# Varying a minibinder against TusC

Our target was the sulfurtransferase complex subunit TusC from Idiomarinaceae.

Target sequence: MTMKRIAILQCSAARDSATEALDIALALASFDYPVQLILSDEAVKSLLNQPSKRYAMLELLDAEPIAISSTNITDTTALPANIDTVIVSPQQLKHHLNQFDEVLQFS

Starting binder sequence: SLNEEIKKLAIRGFRFFFRLAETNESFRDIVYDVVKNGKEDLRSIEGSKDPATQRRYRMFADILESVIRKLGEFERRRGLQ

This is the structural model for those sequences.
């Protein structure tokens, strides 16, 4: 195993922070670097109202599905169908993060 | 084209890496790791006769050159060795 696995953990709905997290995830995915974008708490709002079209690019670049960790969103039916997502409950998030070599947090 | 869109995504994302790397060593370390692995990947497909592989080689080489140049600019600004 020659590459680190990277988690990009976005905890805020702030537009600048969400844009930075997404762009870093896309850059890593563009180089075939193992990466997953994780939206927790308020950050999930970035997918609910006029989400950037660039979120769908992660799947095209073979990144892991966007992990959604929120008490308010417990399944993918409320999320845009064209954006590849998976649910990781808030109770499971710490265990989920342990499988990554680096966690880069944005808030 | 798809290749040009991928280049734009990579350059845009690395702009944020370099800005955040001023205060966070993990971002800087990841950029160095991307450059190292990218050089190894390019060596593994250098000289391939397959046209699709040669297009992929050219695309990755162009992006990697841009990242290396920007990393050098970053290191000069910060006095890193």
């Amino acid at each position: 195993m020659t590459m680190k696995r990277i988690a990009i953990l976005q905890c805020s709905a702030a537009r600048d922070s969400a844009t930075e997290a997404l762009d870093i995830a896309l850059a890593l995915a563009s180089f075939d670097y193992p990466v997953q974008l994780i939206l927790s708490d308020e950050a999930v709002k970035s997918l609910l109202n006029q989400p950037s079209k660039r979120y769908a690019m992660l799947e095209l670049l073979d990144a892991e599905p966007i992990a959604i960790s929120s008490t308010n969103i417990t399944d993918t039916t409320a999320l845009p169908a064209n954006i590849d997502t998976v649910i990781v409950s808030p109770q499971q998030l710490k265990h989920h993060l342990n499988q990554f070599d680096e966690v880069l947090q944005f808030s | 084209s798809l290749n040009e869109e991928i280049k734009k995504l990579a350059i845009r994302g690395f702009r944020f890496f370099f800005r955040l790397a001023e205060t966070n060593e993990s971002f800087r370390d990841i950029v160095y790791d991307v450059v190292k692995n990218g050089k190894e990947d390019l060596r593994s497909i250098e000289g391939s006769k397959d046209p699709a592989t040669q297009r992929r080689y050219r695309m990755f080489a162009d992006i990697l050159e841009s990242v290396i140049r920007k990393l050098g600019e970053f290191e000069r600004r910060r006095g890193l060795q």

Every structure and outcome here was predicted by computer, and none has been tested experimentally.

## Tyrosine in place of Arg19

Let's begin on the binder's first helix, where Arg19 formed a salt bridge with the target's Glu20. Tyrosine in its place was predicted to weaken binding. No reliable bound arrangement emerged, perhaps because a neutral ring could not replace the charge pairing.

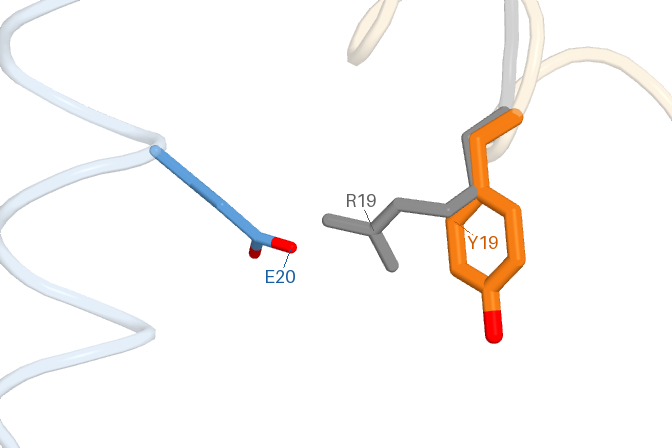
Tyrosine in place of Arg19 near target Glu20, with the old side chain gray, the new one orange and target residues blue. The close-ups each come from a single predicted structure, whose polar contacts are dashed; only those that persist from model to model count as bonds in the text.

## Isoleucine in place of Phe16 and Arg19

Next, isoleucine replaced both that arginine and Phe16, which lay against the target's Glu20, Asp23 and Ile24. The pair was computed to be unfavorable. The binder's placement became uncertain, and losing either the ring or the salt bridge could have been responsible.

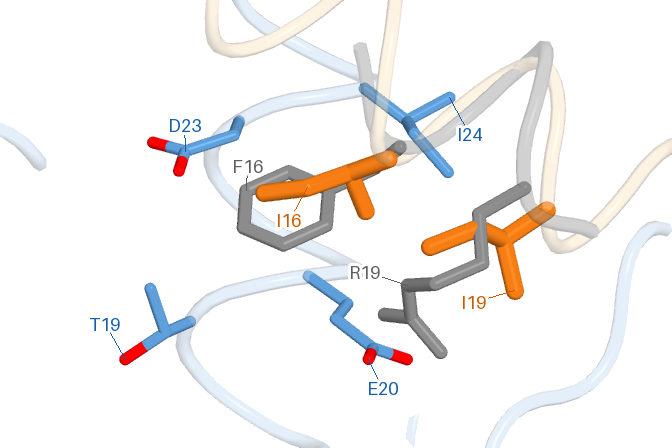
Isoleucines in place of Phe16 and Arg19, overlaid on the earlier pose, with target Thr19, Glu20, Asp23 and Ile24.

## Phenylalanine in place of Ile30 and Ile63

Ile30, on helix two, met the target's Ile6 and Leu104, while Ile63, on helix three, met its Phe31. With phenylalanine at both, the modelled interaction got weaker. There was no dependable pose to inspect, though either ring may have been too bulky.

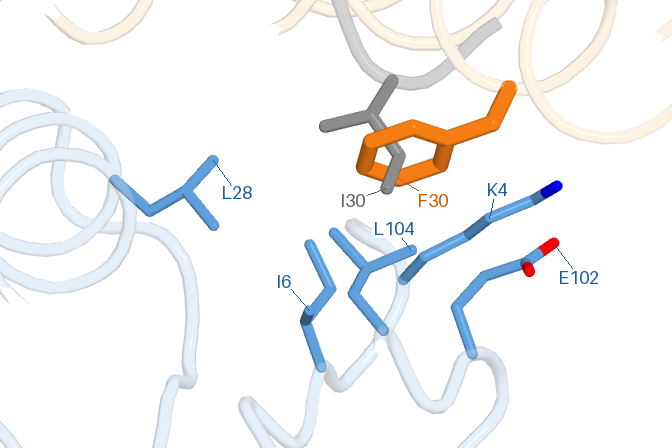
Phenylalanine in place of Ile30, near target Ile6 and Leu104.

## Tyrosine in place of Phe17

What about adding a single hydroxyl? Phe17, on helix one, rested on the target's Ile24 and Leu28. Tyrosine there was expected to reduce affinity. The complex was poorly defined, plausibly because burying a polar group among hydrocarbons is costly.

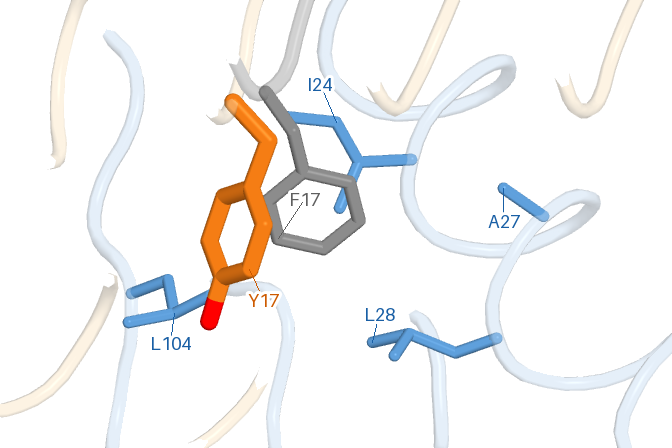
Tyrosine in place of Phe17, near target Ile24 and Leu28.

## Leucine in place of Val34, threonine in place of Asn37

On helix two, Val34 touched the target's Phe31 and Tyr33, and Asn37 touched its Met3. Leucine and threonine, respectively, were together predicted to be deleterious. Without a credible docking, the contacts offered no explanation.

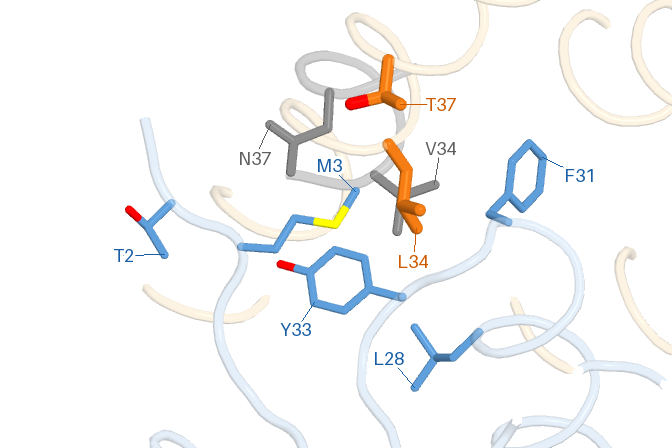
Leucine in place of Val34 and threonine in place of Asn37, near target Met3, Phe31 and Tyr33.

## Tryptophan in place of Asp33

The binder's Asp33, also on helix two, leaned against the target's Tyr33 and hydrogen-bonded to it. Tryptophan here was predicted to weaken binding. The binder found no clear position, possibly reflecting added bulk or loss of that bond.

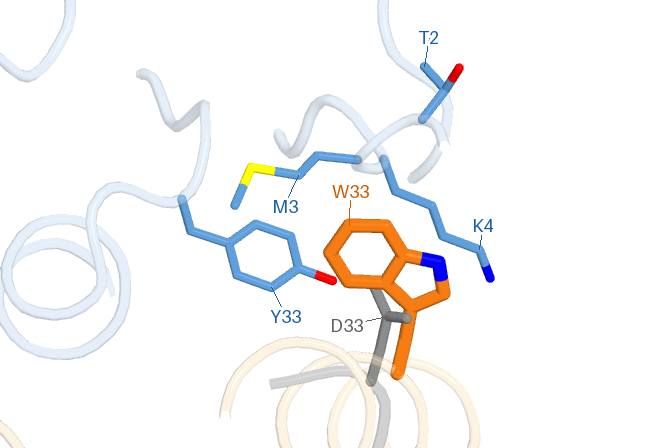
Tryptophan in place of Asp33, near target Lys4 and Tyr33.

## Alanine in place of Phe27

Still on the starting design, alanine replaced Phe27, a helix-two residue contacting the target's Leu104 and Phe106. The modelled interaction got stronger, making this the best design so far.

Alanine only grazed Leu104. Elsewhere, binder Leu2 gained target Leu60 and binder Phe17 gained Leu104, although binder Asn37 lost target Met3 and binder Asp29 approached the target's like-charged Glu102. Removing the ring may have let the helices settle better overall.

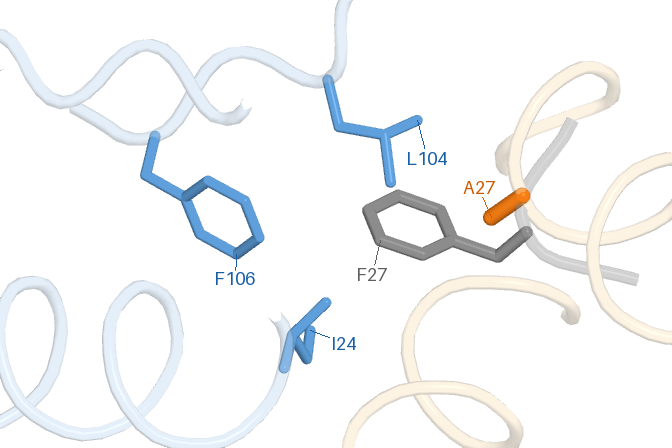
Alanine in place of Phe27, near target Leu104 and Phe106.

## Leucine in place of Asp41 and Phe60

With Ala27 carried forward, leucines replaced Asp41 on helix two, which had no consistent partner, and Phe60 on helix three, which touched the target's Phe31. This variant was expected to enhance affinity greatly, and both mutations were kept.

Both leucines met Phe31, while binder Val34 lost it. The binder's Ala10 and Asn37 also picked up target Ala27 and Met3, respectively. A snugger hydrophobic cradle for Phe31 seems likely, but we cannot credit either mutation alone.

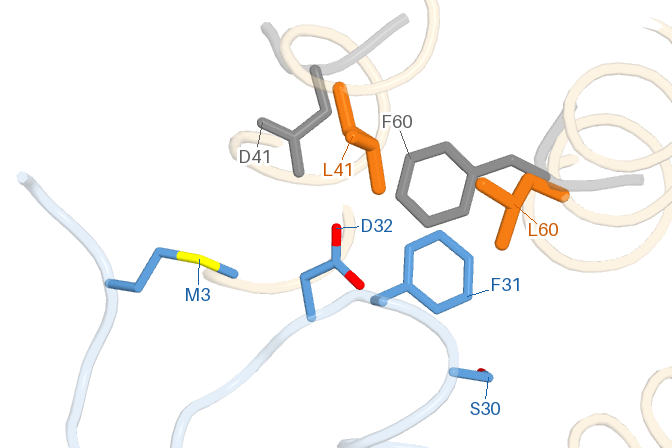
Leucines in place of Asp41 and Phe60, around target Phe31.

## Valine in place of Ile30, proline in place of Leu41

The binder's Ile30 now touched target Ile6, Glu102 and Leu104, and its Leu41 touched Phe31. Valine at 30 with proline at 41 was computed to be highly unfavorable. No trustworthy pose remained. Proline may have disrupted the helix, or valine may have left a gap.

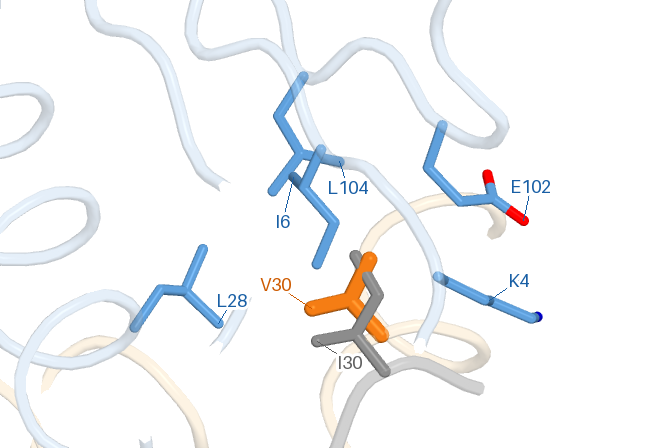
Valine in place of Ile30, near target Ile6, Glu102 and Leu104.

## Leucine in place of Ala10

Back on helix one, Ala10 sat against the target's Ala27. Leucine there was predicted to be neutral and was not retained. It reached target Leu26 and Ser30 instead, and binder Arg56 and Leu60 also engaged Ser30, but binder Leu9 lost target Met57. These changes may have cancelled out.

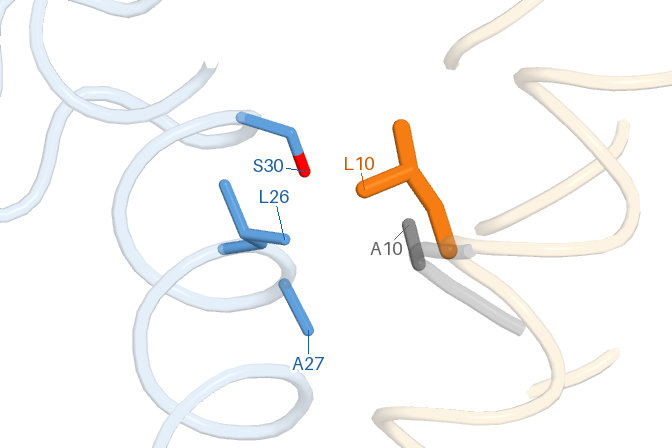
Leucine in place of Ala10, near target Leu26, Ala27 and Ser30.

## Valine in place of Leu41

Here only the binder's Leu41, a partner of target Phe31, changed. With valine, the modelled interaction got weaker. The shorter side chain merely brushed target Asp32, suggesting that reaching Phe31 mattered.

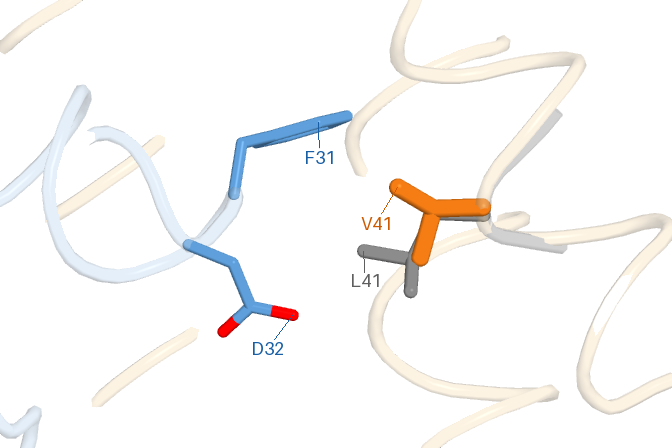
Valine in place of Leu41, near target Phe31 and Asp32.

## Aspartate in place of Leu20

Leu20, on helix one, lay against the target's Phe106. Aspartate left predicted binding about the same, so leucine stayed. The new residue hardly reached Phe106, while binder Leu9 gained target Leu26. Perhaps the original contact was minor, or the new one compensated.

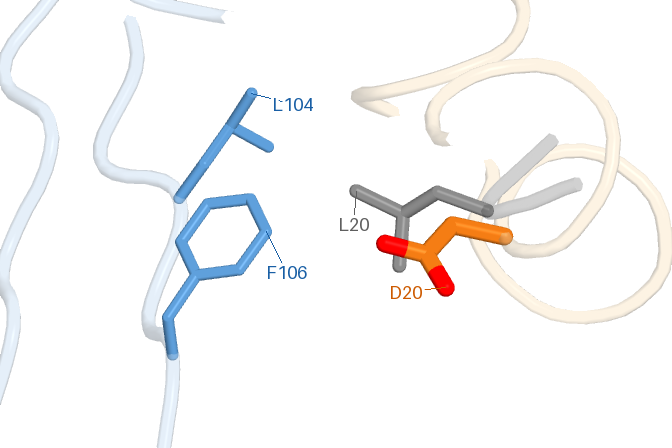
Aspartate in place of Leu20, near target Leu104 and Phe106.

## Isoleucine in place of Asp33, tryptophan in place of Asn37

By now, the binder's Asp33 and Asn37 both hydrogen-bonded to the target's Tyr33, and touched its Lys4 and Met3, respectively. Isoleucine and tryptophan in their places were expected to reduce affinity sharply. The binding geometry became unclear, possibly because both side-chain bonds were sacrificed.

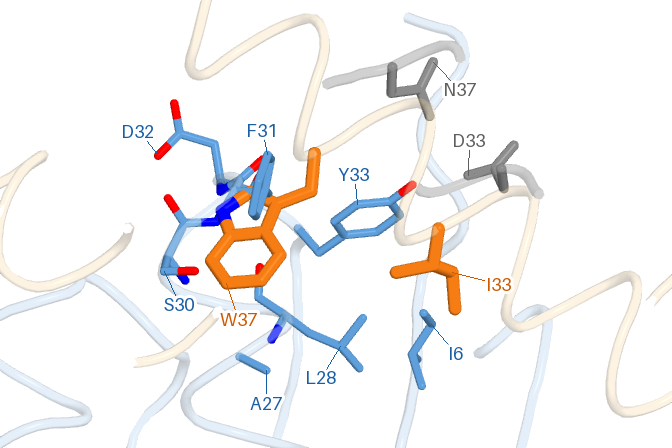
Isoleucine in place of Asp33 and tryptophan in place of Asn37, overlaid on the earlier pose, with target Phe31, Asp32 and Tyr33.

## Phenylalanine in place of Arg12

Arg12, on helix one, formed a salt bridge with the target's Asp23 but also sat near its positively charged Arg54. How would phenylalanine fare? It was predicted to be deleterious. The ring scarcely met Asp23, so the bridge was probably worth more than any relief from repulsion.

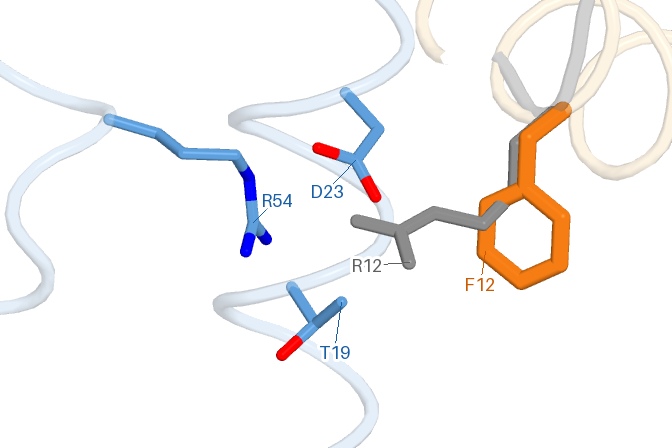
Phenylalanine in place of Arg12, near target Asp23 and Arg54.

## Tyrosine in place of Ile30, lysine in place of Leu41

Tyrosine replaced binder Ile30, beside target Ile6, Glu102 and Leu104, while lysine replaced binder Leu41, beside target Phe31. The modelled interaction got much weaker, with no convincing placement. Either mutation could have put a polar group where the target favored hydrocarbon.

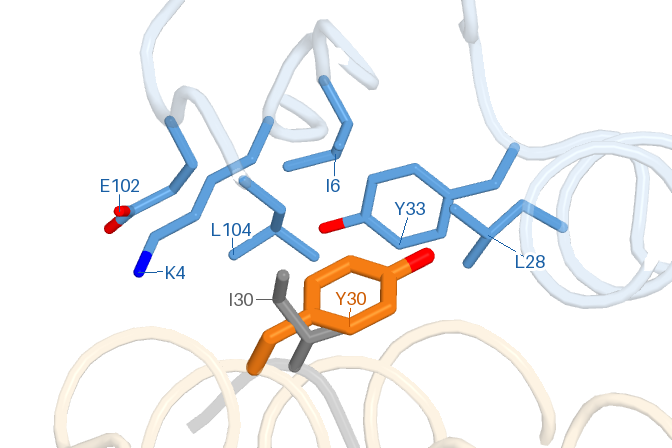
Tyrosine in place of Ile30, near target Ile6, Glu102 and Leu104.

## Glutamate in place of Asp33

The binder's Asp33 touched target Lys4 and hydrogen-bonded to target Tyr33. Lengthening it to glutamate was predicted to be neutral, and aspartate stayed. Glutamate gave up Tyr33 for a salt bridge with Lys4, and binder Asp29 no longer neared target Glu102. Apparently the trade was even.

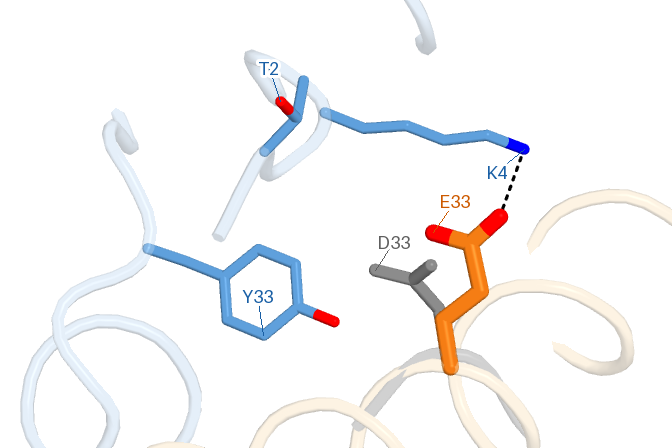
Glutamate in place of Asp33, near target Lys4 and Tyr33.

## Leucine in place of Phe17

The binder's Phe17 now contacted target Ile24, Leu28 and Leu104. Leucine in its place was predicted to strengthen binding and joined the best design so far. It kept only Ile24, so the contacts alone did not explain the gain. Recalling tyrosine's result, we might infer that a smaller, wholly nonpolar residue fitted more comfortably.

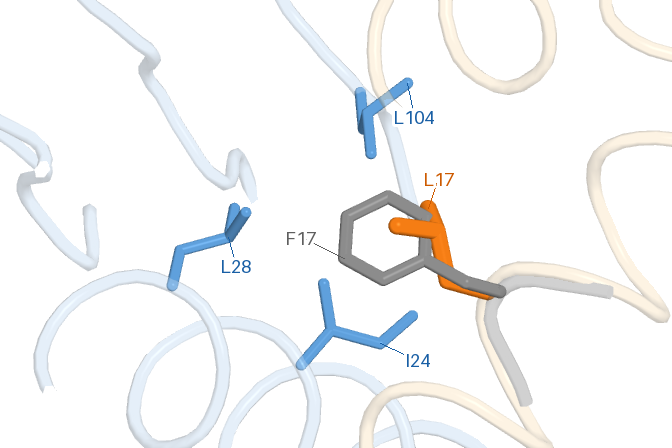
Leucine in place of Phe17, near target Ile24, Leu28 and Leu104.

## Glycine in place of Ile63

On helix three, Ile63 pressed against target Phe31. Glycine there was computed to be strongly unfavorable. That contact almost vanished, and although binder Val34 regained Phe31, binder Ala10 lost target Ala27. Glycine probably opened a cavity and may have loosened the helix.

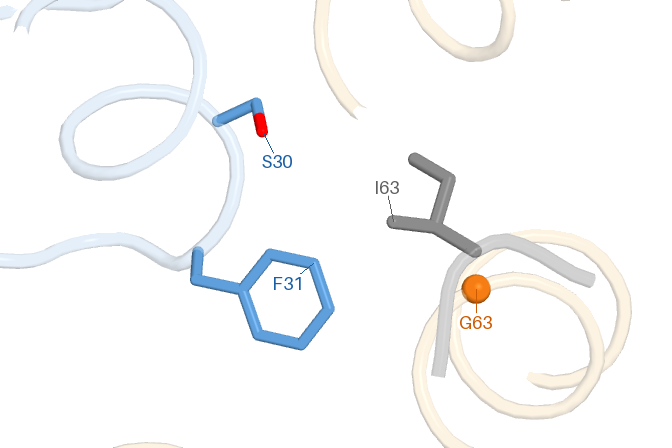
Glycine in place of Ile63, near target Ser30 and Phe31.

## Tryptophan in place of Ala27

The binder's Ala27 only skimmed target Leu104. Tryptophan there was expected to reduce affinity greatly. It reached target Ile6 and Leu104, and helix one gained contacts too, but binder Ile30 lost Leu104 and binder Leu20 lost target Phe106. Like the original phenylalanine, a large ring may have kept its neighbors from seating well.

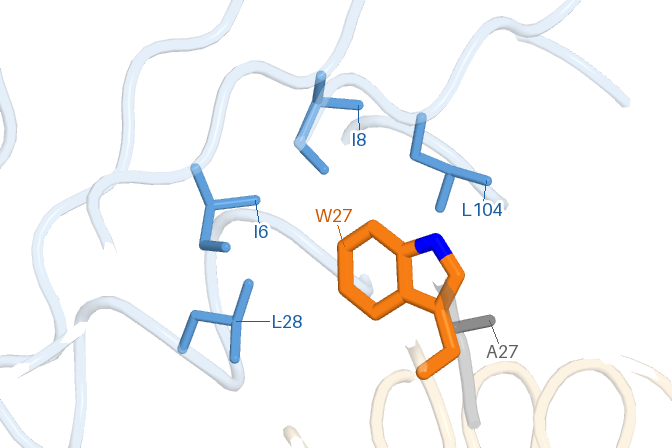
Tryptophan in place of binder Ala27, near target Ile6, Ile8, Leu28 and Leu104.

## What TusC wants from a binder

The best design overall carried alanine in place of Phe27 and leucine in place of Phe17, Asp41 and Phe60. It was predicted to bind far more strongly than the start, with a confidently modelled interface.

Final binder sequence: SLNEEIKKLAIRGFRFLFRLAETNESARDIVYDVVKNGKELLRSIEGSKDPATQRRYRMLADILESVIRKLGEFERRRGLQ

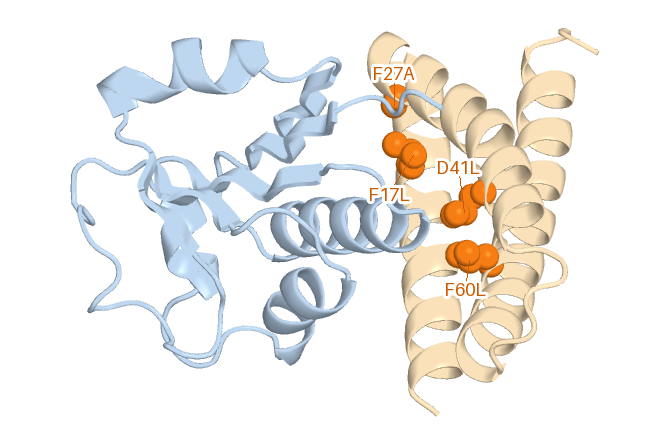
The final complex, with the target pale blue, the binder pale orange and side chains that differ from the start as orange spheres.

The predictions favored surrounding the target's Phe31 with hydrophobic side chains, including the binder's Phe14, Leu41, Leu60, Ile63 and Leu64. They preferred leucine at binder position 17, against target Ile24, and a small residue at 27. Binder Ile30 covered target Ile6 and Leu104, although it was never varied alone.

Among polar contacts, they favored binder Arg12 opposite target Asp23, binder Arg19 opposite target Glu20, and an acidic residue at binder position 33 near target Lys4 and Tyr33. Binder positions 10 and 20 tolerated the mutations tried.

They argued against replacing either arginine with an aromatic residue, shortening binder positions 41 or 63, putting tyrosine at 17, or placing large rings at 27 or 33. In these models, a good fit appeared to matter more than extra contact.